Biochemist: The target is a lipocalin/cytosolic fatty-acid binding domain-containing protein from Diphyllobothriidae, and the binder is a nanobody. Every structure and outcome we discuss is a computer prediction; none of it was measured in an assay.

Target sequence: MDKFIGTWKLENNENFVDYLNRLGAPALVSKFVNRQPVKVYIRQEGDEYIIESVTAAIKITTNFKLDETFEEPIMGESTAKNKSLIRLENGVLHYRQRGKKPREKKEQESNSTWSVDGDRLNVVS

Starting nanobody: EVQLVESGGGVVQPGGSLRLSCVASRITYGIQSMAWYRQTPGNQRDWLATILFDGSTLYADSVKGRFTVSRDNAKNTVYLQMNSLRPEDTALYYCRDFLTVYWGQGTLVTVSS

Predicted complex (target, then binder):
Amino acid sequence: MDKFIGTWKLENNENFVDYLNRLGAPALVSKFVNRQPVKVYIRQEGDEYIIESVTAAIKITTNFKLDETFEEPIMGESTAKNKSLIRLENGVLHYRQRGKKPREKKEQESNSTWSVDGDRLNVVS
Amino acid sequence: EVQLVESGGGVVQPGGSLRLSCVASRITYGIQSMAWYRQTPGNQRDWLATILFDGSTLYADSVKGRFTVSRDNAKNTVYLQMNSLRPEDTALYYCRDFLTVYWGQGTLVTVSS
Repeated sequence: MDKFIGTWKLENNENFVDYLNRLGAPALVSKFVNRQPVKVYIRQEGDEYIIESVTAAIKITTNFKLDETFEEPIMGESTAKNKSLIRLENGVLHYRQRGKKPREKKEQESNSTWSVDGDRLNVVS
Repeated sequence: EVQLVESGGGVVQPGGSLRLSCVASRITYGIQSMAWYRQTPGNQRDWLATILFDGSTLYADSVKGRFTVSRDNAKNTVYLQMNSLRPEDTALYYCRDFLTVYWGQGTLVTVSS
């Protein structure tokens, strides 16, 4: 985890732009937001880790312990929550989110990998 | 459940002004970006204005210079100040944040002589 601690700028976050478009944001708004950097702040407080993702449009804070499931809100839903898990394996974070939206029949799973390459933080879905 | 409740609509003469309010309840993610839309019968909802999380504002060309979006974070409220109203501004007005896919009832604005 030590190499992940710090402040990061993400310049290529296609998933966030796609997310805004799926929410029905006008093209003008999506373009404006896409031109702004995405900042990610990762810190440790005791035995917990905190990831803050900050954009012009949204701030999301994730508090977790490695290898322990935790609940977090599903984006676009008010009451439904993901059951999520973050694991560190060979210097790579594996971020699994599982949840069921009220209108869907099946649980959905999203996976992403977070890696550090020099002074860059890579997030791949 | 996040709920957005629109208010402040009414009947006003051309050239008049109204201020609409959008109150958010049960915020799960903290304060986020919000947008105003309007709809006339038989038409799609039109985007009007957005206030972003960082305070930046964006406007559709049709309302730029006449409408102003603002926010009071202490009250979880977003406002739409509408000036120089025209009969074509008659519509049902909605607010929506970026984190919900649901629409409320809206607030009706009628601009009539």

Take the first step, counting residues straight along each chain: glutamine in place of Thr28 in CDR1, with phenylalanine in place of Thr50 in CDR2. Is the double variant predicted to improve on the parent, here the starting design?

Structural biologist: No, it is predicted to be roughly equal, so the parent stays. Thr28 rests against the target's Pro73. Gln28 keeps that contact, reaches the target's Ser78 and Thr79, and hydrogen-bonds to the backbone of Glu77 and Ser78. Phe50 still meets the target's Val29, as Thr50 did. Elsewhere, binder residues Trp47 and Phe98 lose some contacts, which may offset the gains.

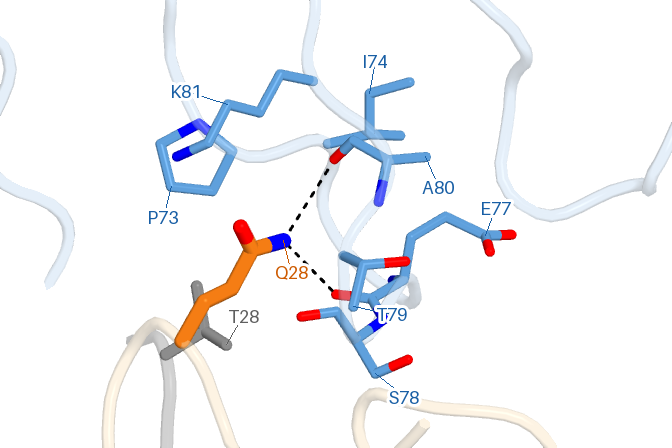
Glutamine in place of Thr28, with the old side chain gray, the new one orange and the target's residues, including Pro73, Glu77, Ser78 and Thr79, blue. Each close-up shows one of several predicted models, with close polar atoms joined by dashes; the text counts only contacts that most of the models share.

Biochemist: Next, two CDR1 mutations: lysine in place of Tyr29 and leucine in place of Gln32. Do they leave the predicted affinity intact?

Structural biologist: No, predicted affinity actually increases, and this variant becomes the parent. The contacts don't explain why. Tyr29 lay against the target's Pro73 and Met75; Gln32 touched Ile58 and hydrogen-bonded to the backbone of Lys59. Neither Lys29 nor Leu32 holds any steady contact with the target.

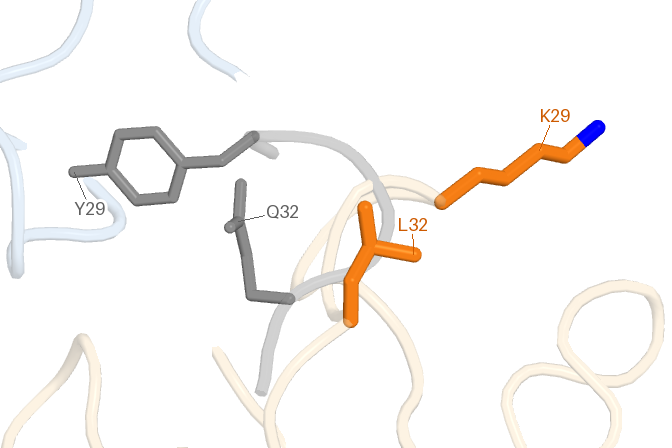
Lysine in place of Tyr29 and leucine in place of Gln32, the old binder laid onto the new pose; no target residue is close enough to be drawn.

Biochemist: Now CDR3: glutamine in place of Arg96 and isoleucine in place of Phe98. Is predicted binding worse or better?

Structural biologist: Better, and both mutations carry forward. Arg96 hydrogen-bonded to the backbone of the target's Leu23, which Gln96 only grazes. Phe98 sat against Leu20, Ala25, Val29 and Ala57; Ile98 makes slighter contact with Leu20, Leu23 and Ala57. Meanwhile the binder's Leu99 gains the target's Phe16 and a hydrogen bond from its own backbone to Tyr19. Perhaps the smaller isoleucine lets Leu99 settle there, but the two mutations are not separated.

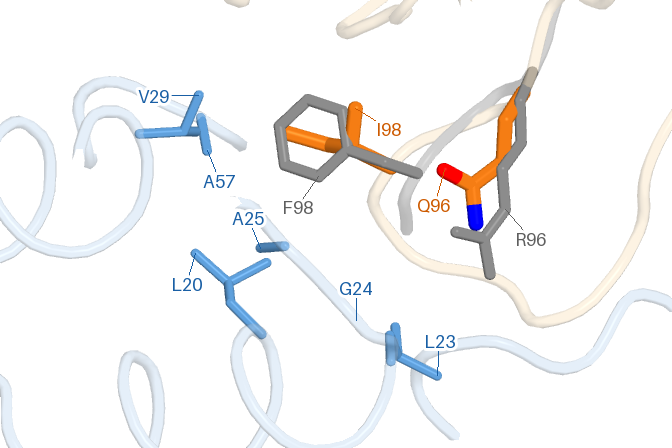
Glutamine in place of Arg96 and isoleucine in place of Phe98, near the target's Leu20, Leu23, Val29 and Ala57.

Biochemist: Proline in place of Leu52 in CDR2, plus glutamate in place of Leu99 in CDR3: a gain or a loss for predicted binding?

Structural biologist: Seemingly a loss, and a large one; the parent stays. Leu52 covers the target's Phe32, Ala56 and Ala57, while Leu99 covers Phe16 and Ile58. The variant has no reliable predicted placement, so its new contacts can't be read. A likely reason is that glutamate brings charge to a greasy patch, though proline could be equally to blame.

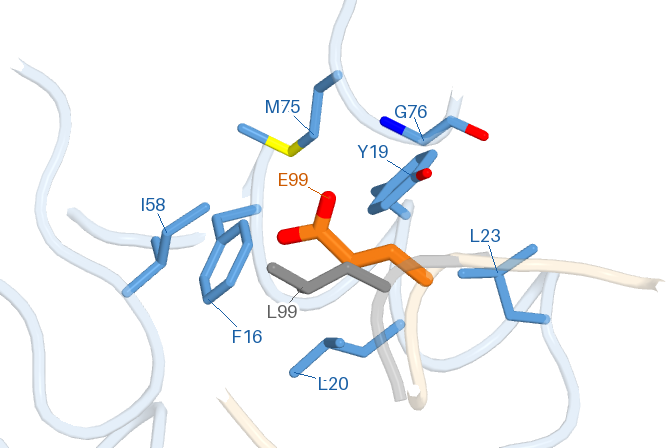
Glutamate in place of Leu99, laid onto the earlier design's pose, near the target's Phe16, Tyr19, Ile58 and Met75.

Biochemist: Two CDR2 mutations follow: serine in place of Asp54 and histidine in place of Leu58. Is predicted binding preserved, improved or reduced?

Structural biologist: Reduced, by a wide margin, so the parent is unchanged. Asp54 touches the target's Ala56 and shares a backbone-to-backbone hydrogen bond with it. Leu58 nestles against Val29 and Phe32. The model can't place this variant dependably. Histidine is more polar than leucine and probably suits those hydrophobic neighbors less, but the serine may matter too.

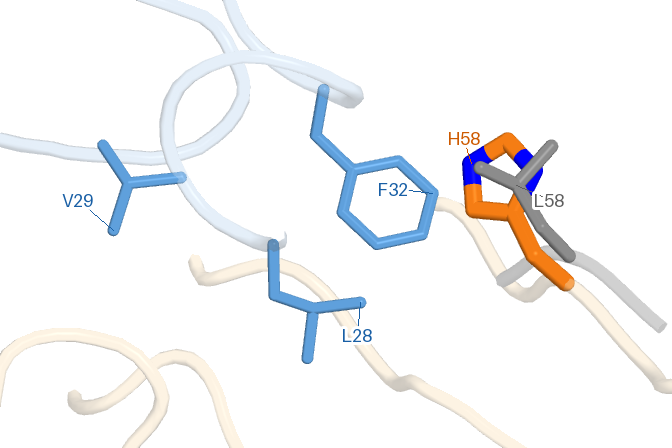
Histidine in place of Leu58, near the target's Leu28, Val29 and Phe32.

Biochemist: Serine in place of Asp54 again, now with arginine in place of Ser33 in CDR1. Is this one predicted to beat the parent?

Structural biologist: No, it is predicted to be a big step backward, and the parent holds. Ser33 hydrogen-bonds to the backbone of the target's Ala57. Arginine is far bulkier and charged, so it may not fit where serine does. With no dependable pose, the prediction can't apportion the damage between positions 33 and 54.

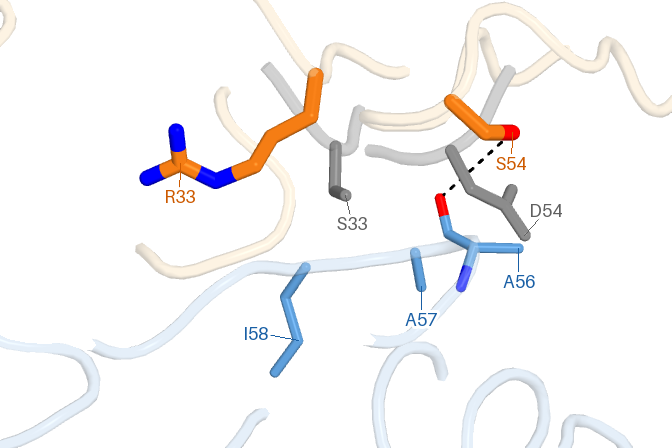
Serine in place of Asp54 and arginine in place of Ser33, near the target's Ala56, Ala57 and Ile58.

Biochemist: Serine in place of Asp54 once more, this time with threonine in place of Val101 in CDR3. Does predicted affinity stay intact?

Structural biologist: No, predicted affinity drops sharply, and the parent remains. Val101 makes only light contact with the target's Leu23 and Arg103, and threonine is close to it in size, though more polar. That makes the loss of Asp54's negative charge a reasonable suspect, but the pairing leaves it unproven, and the pose is again unresolved.

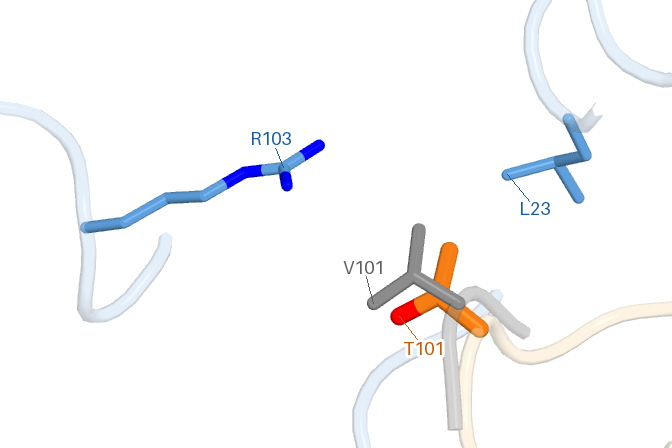
Threonine in place of Val101, laid onto the earlier design's pose, near the target's Leu23 and Arg103.

Biochemist: Phenylalanine in place of Leu58 in CDR2, and arginine in place of Gln96 in CDR3, restoring the starting residue there. Better or worse, by prediction?

Structural biologist: Better, and this double variant is the new parent. Phe58 keeps Leu58's contacts with the target's Val29 and Phe32 and adds Leu28. Arg96 regains the hydrogen bond to the backbone of Leu23. A larger, wholly hydrophobic side chain plausibly fills the space at 58 better, but Arg96 may share the credit.

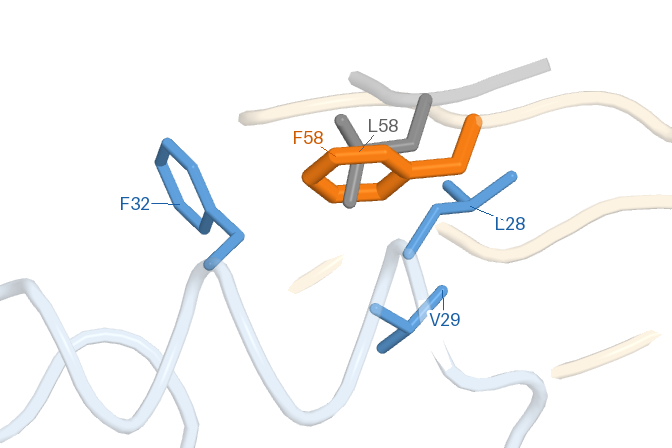
Phenylalanine in place of Leu58, near the target's Leu28, Val29 and Phe32.

Biochemist: Glutamine in place of Lys29 in CDR1, with glycine in place of Leu52 in CDR2. Does that look like a gain or a loss?

Structural biologist: Seemingly a heavy loss in the predictions; the parent stays. Lys29 has no steady contact to lose, whereas Leu52 presses on the target's Phe32 and Ala56. Glycine has no side chain to do that, which is the likelier cause. The variant's own pose is too uncertain to confirm it.

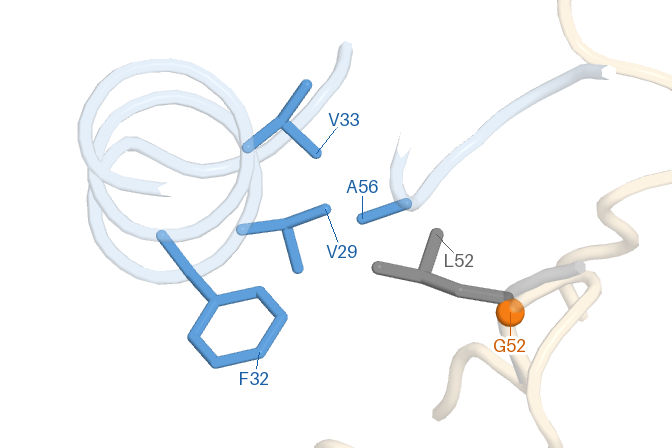
Glycine in place of Leu52, laid onto the earlier design's pose, near the target's Val29, Phe32, Val33 and Ala56.

Biochemist: Back to CDR1: tyrosine in place of Lys29, the starting residue, and asparagine in place of Leu32. What happens to predicted binding?

Structural biologist: It is preserved, about level with the parent, which is kept. Yet contacts increase. Tyr29 meets the target's Ile58, Ile60, Pro73 and Met75 and hydrogen-bonds to the backbone of Pro73; Asn32 touches Ile58. The residues they replace had no steady contact. The contacts don't show why these additions bring no predicted benefit.

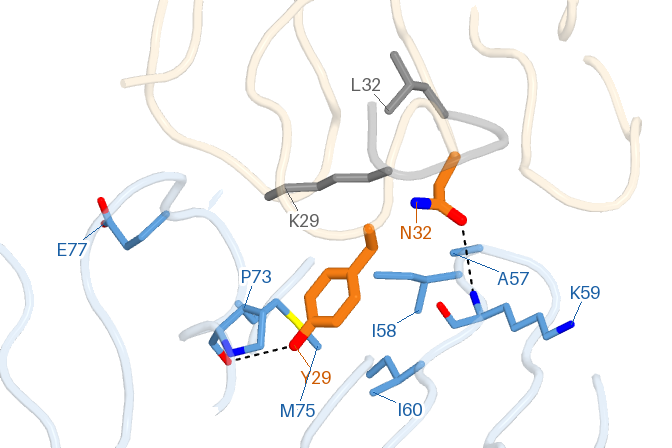
Tyrosine in place of Lys29 and asparagine in place of Leu32, near the target's Ile58, Ile60, Pro73 and Met75.

Biochemist: Asparagine in place of Phe58 in CDR2, and histidine in place of Leu99 in CDR3. Is the pair predicted to improve on the parent?

Structural biologist: No, it is predicted to fall far behind, so the parent stands. Phe58 sits among the target's Leu28, Val29 and Phe32; Leu99 sits against Phe16, Tyr19 and Ile58. Both mutations put a more polar side chain in a largely hydrophobic setting, probably a poor match. No trustworthy pose emerges, and neither change is tested alone.

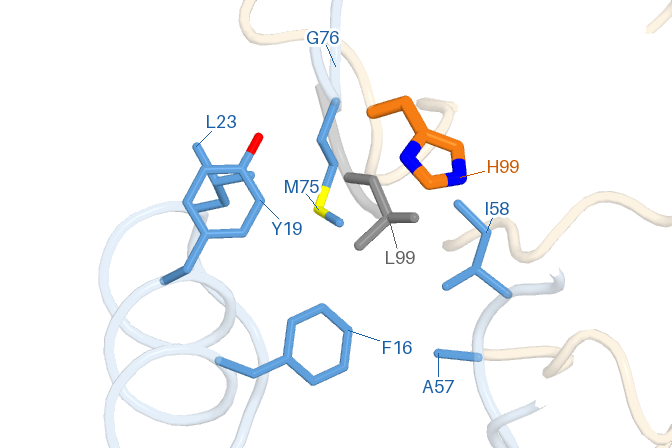
Histidine in place of Leu99, laid onto the earlier design's pose, near the target's Phe16, Tyr19, Ile58 and Met75.

Biochemist: Leucine in place of Phe53 in CDR2, with glutamine in place of Tyr102 in CDR3. Does the predicted affinity survive?

Structural biologist: No, it drops a long way, and the parent is retained. Leu53 keeps all of Phe53's contacts: the target's Ala57, Ile58 and Lys59, plus the backbone pairing with Ala56. Tyr102 hydrogen-bonds to Glu77 and lies against Glu77 and Arg103, but Gln102 holds none of this. The whole pose also shifts, and Arg96 loses its hydrogen bond. Losing tyrosine's aromatic ring is the likelier cause, without being isolated.

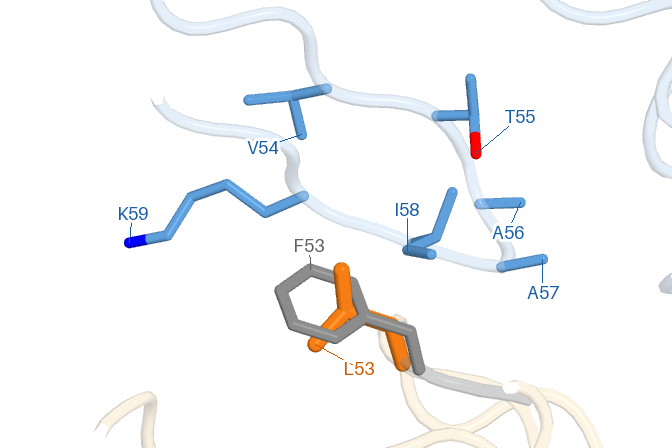
Leucine in place of Phe53, near the target's Ala56, Ala57, Ile58 and Lys59.

Biochemist: Glycine in place of Thr50 in CDR2, and phenylalanine in place of Tyr102 in CDR3. Worse or better?

Structural biologist: Much worse, according to the predictions; the parent stays. Phenylalanine keeps the ring of Tyr102 but lacks the hydroxyl, so it can't make the side-chain hydrogen bond to the target's Glu77. Glycine also removes the side chain that touches Val29. Either loss could contribute, and the pose is unresolved.

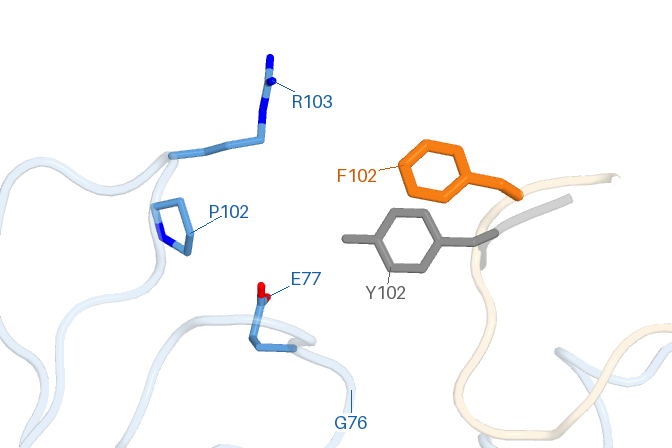
Phenylalanine in place of Tyr102, near the target's Gly76, Glu77, Pro102 and Arg103.

Biochemist: Valine at two CDR2 positions, in place of Thr50 and of Phe58. In your view, a gain or a loss?

Structural biologist: Seemingly a loss, predicted to be large, so the parent holds. Val58 reaches only the target's Phe32, giving up Leu28 and Val29. Val50 touches Phe32 instead of Val29. The binder shifts, and Arg96 loses its hydrogen bond to the backbone of Leu23. Valine is hydrophobic but probably too small to replace phenylalanine at 58.

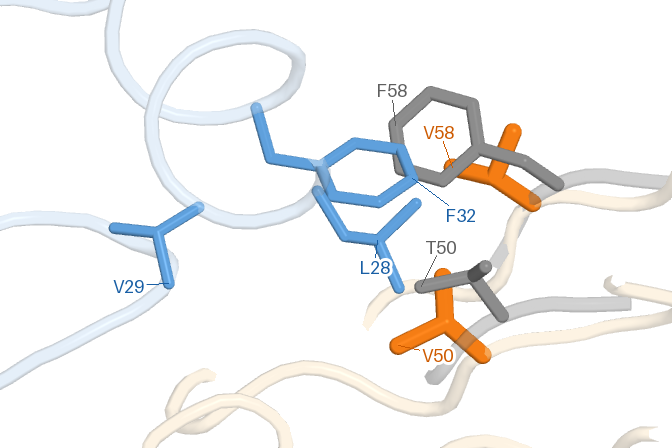
Valine in place of Phe58 and of Thr50, near the target's Leu28, Val29 and Phe32.

Biochemist: Methionine in place of Asp54 and tyrosine in place of Phe58, both in CDR2. Is predicted binding preserved, improved or reduced?

Structural biologist: Strongly reduced; the parent is unchanged. Methionine removes the negative charge at 54, as serine did. Tyrosine keeps an aromatic ring at 58 but adds a polar hydroxyl, perhaps unwelcome beside the target's Leu28, Val29 and Phe32. The prediction gives no firm pose and no way to divide the blame.

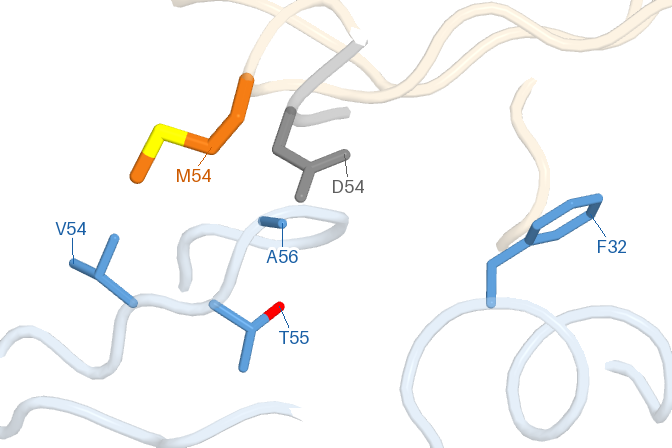
Methionine in place of Asp54, near the target's Phe32, Val54, Thr55 and Ala56.

Biochemist: Tyrosine in place of Phe58 again, now with glutamate in place of Val101 in CDR3. Is this predicted to be an improvement?

Structural biologist: No, it is predicted to be another large step backward, and the parent stays. The hydroxyl at 58 is again a plausible problem. Val101 touches the target's Leu23 and Arg103; glutamate's charge might have been expected to suit Arg103, so the contacts don't settle its part in the loss.

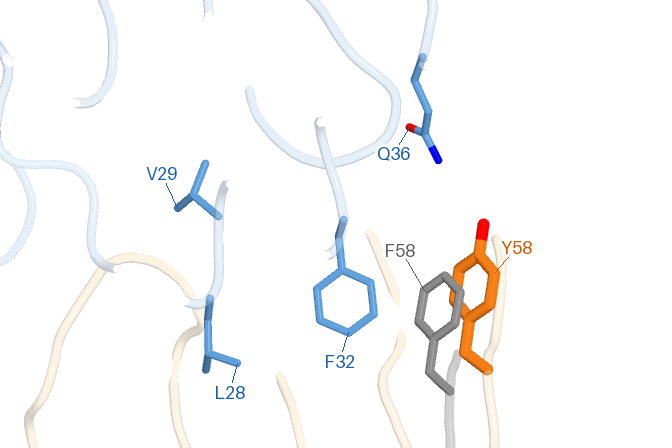
Tyrosine in place of Phe58, near the target's Leu28, Val29, Phe32 and Gln36.

Biochemist: Which design stands at the end?

Structural biologist: The parent set by phenylalanine at 58 and arginine at 96. It differs from the start at four positions, Lys29, Leu32, Phe58 and Ile98, and is predicted to bind far better.

Final nanobody: EVQLVESGGGVVQPGGSLRLSCVASRITKGILSMAWYRQTPGNQRDWLATILFDGSTFYADSVKGRFTVSRDNAKNTVYLQMNSLRPEDTALYYCRDILTVYWGQGTLVTVSS

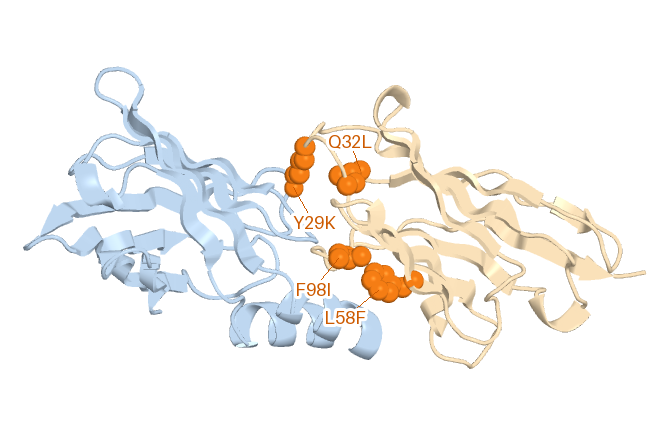
The whole final complex, target pale blue and binder pale orange, with the side chains that differ from the start as orange spheres.

Biochemist: So what does this target want from a binder?

Structural biologist: The predictions favor a hydrophobic core. At 58, a large, wholly hydrophobic side chain looks best: phenylalanine arrived in an improvement, while histidine, asparagine, valine and tyrosine all appeared in failed pairs. Keep leucine at 52 and 99, facing the target's Phe32 and Phe16; proline or glycine at 52, and glutamate or histidine at 99, came with large losses. Isoleucine at 98 is favored, though it arrived with another change.

Around that core, keep Asp54: every pair that replaced it failed, whatever its partner. Keep Tyr102, whose ring and hydroxyl both appear useful beside the target's Glu77 and Arg103. Small Ser33 and hydrophobic Val101 are also safer left alone, on thinner evidence. At 50, phenylalanine was tolerated, but glycine and valine sat in failed pairs. Arg96 offers a hydrogen bond to the backbone of Leu23, yet glutamine there also accompanied an improvement, so its value remains open.

Positions 28, 29 and 32 are more forgiving. Extra contacts there brought no predicted gain, so avoid judging a mutation by its contacts alone. Above all, avoid polar or undersized side chains where the binder meets the target's Phe16, Leu28, Val29 and Phe32.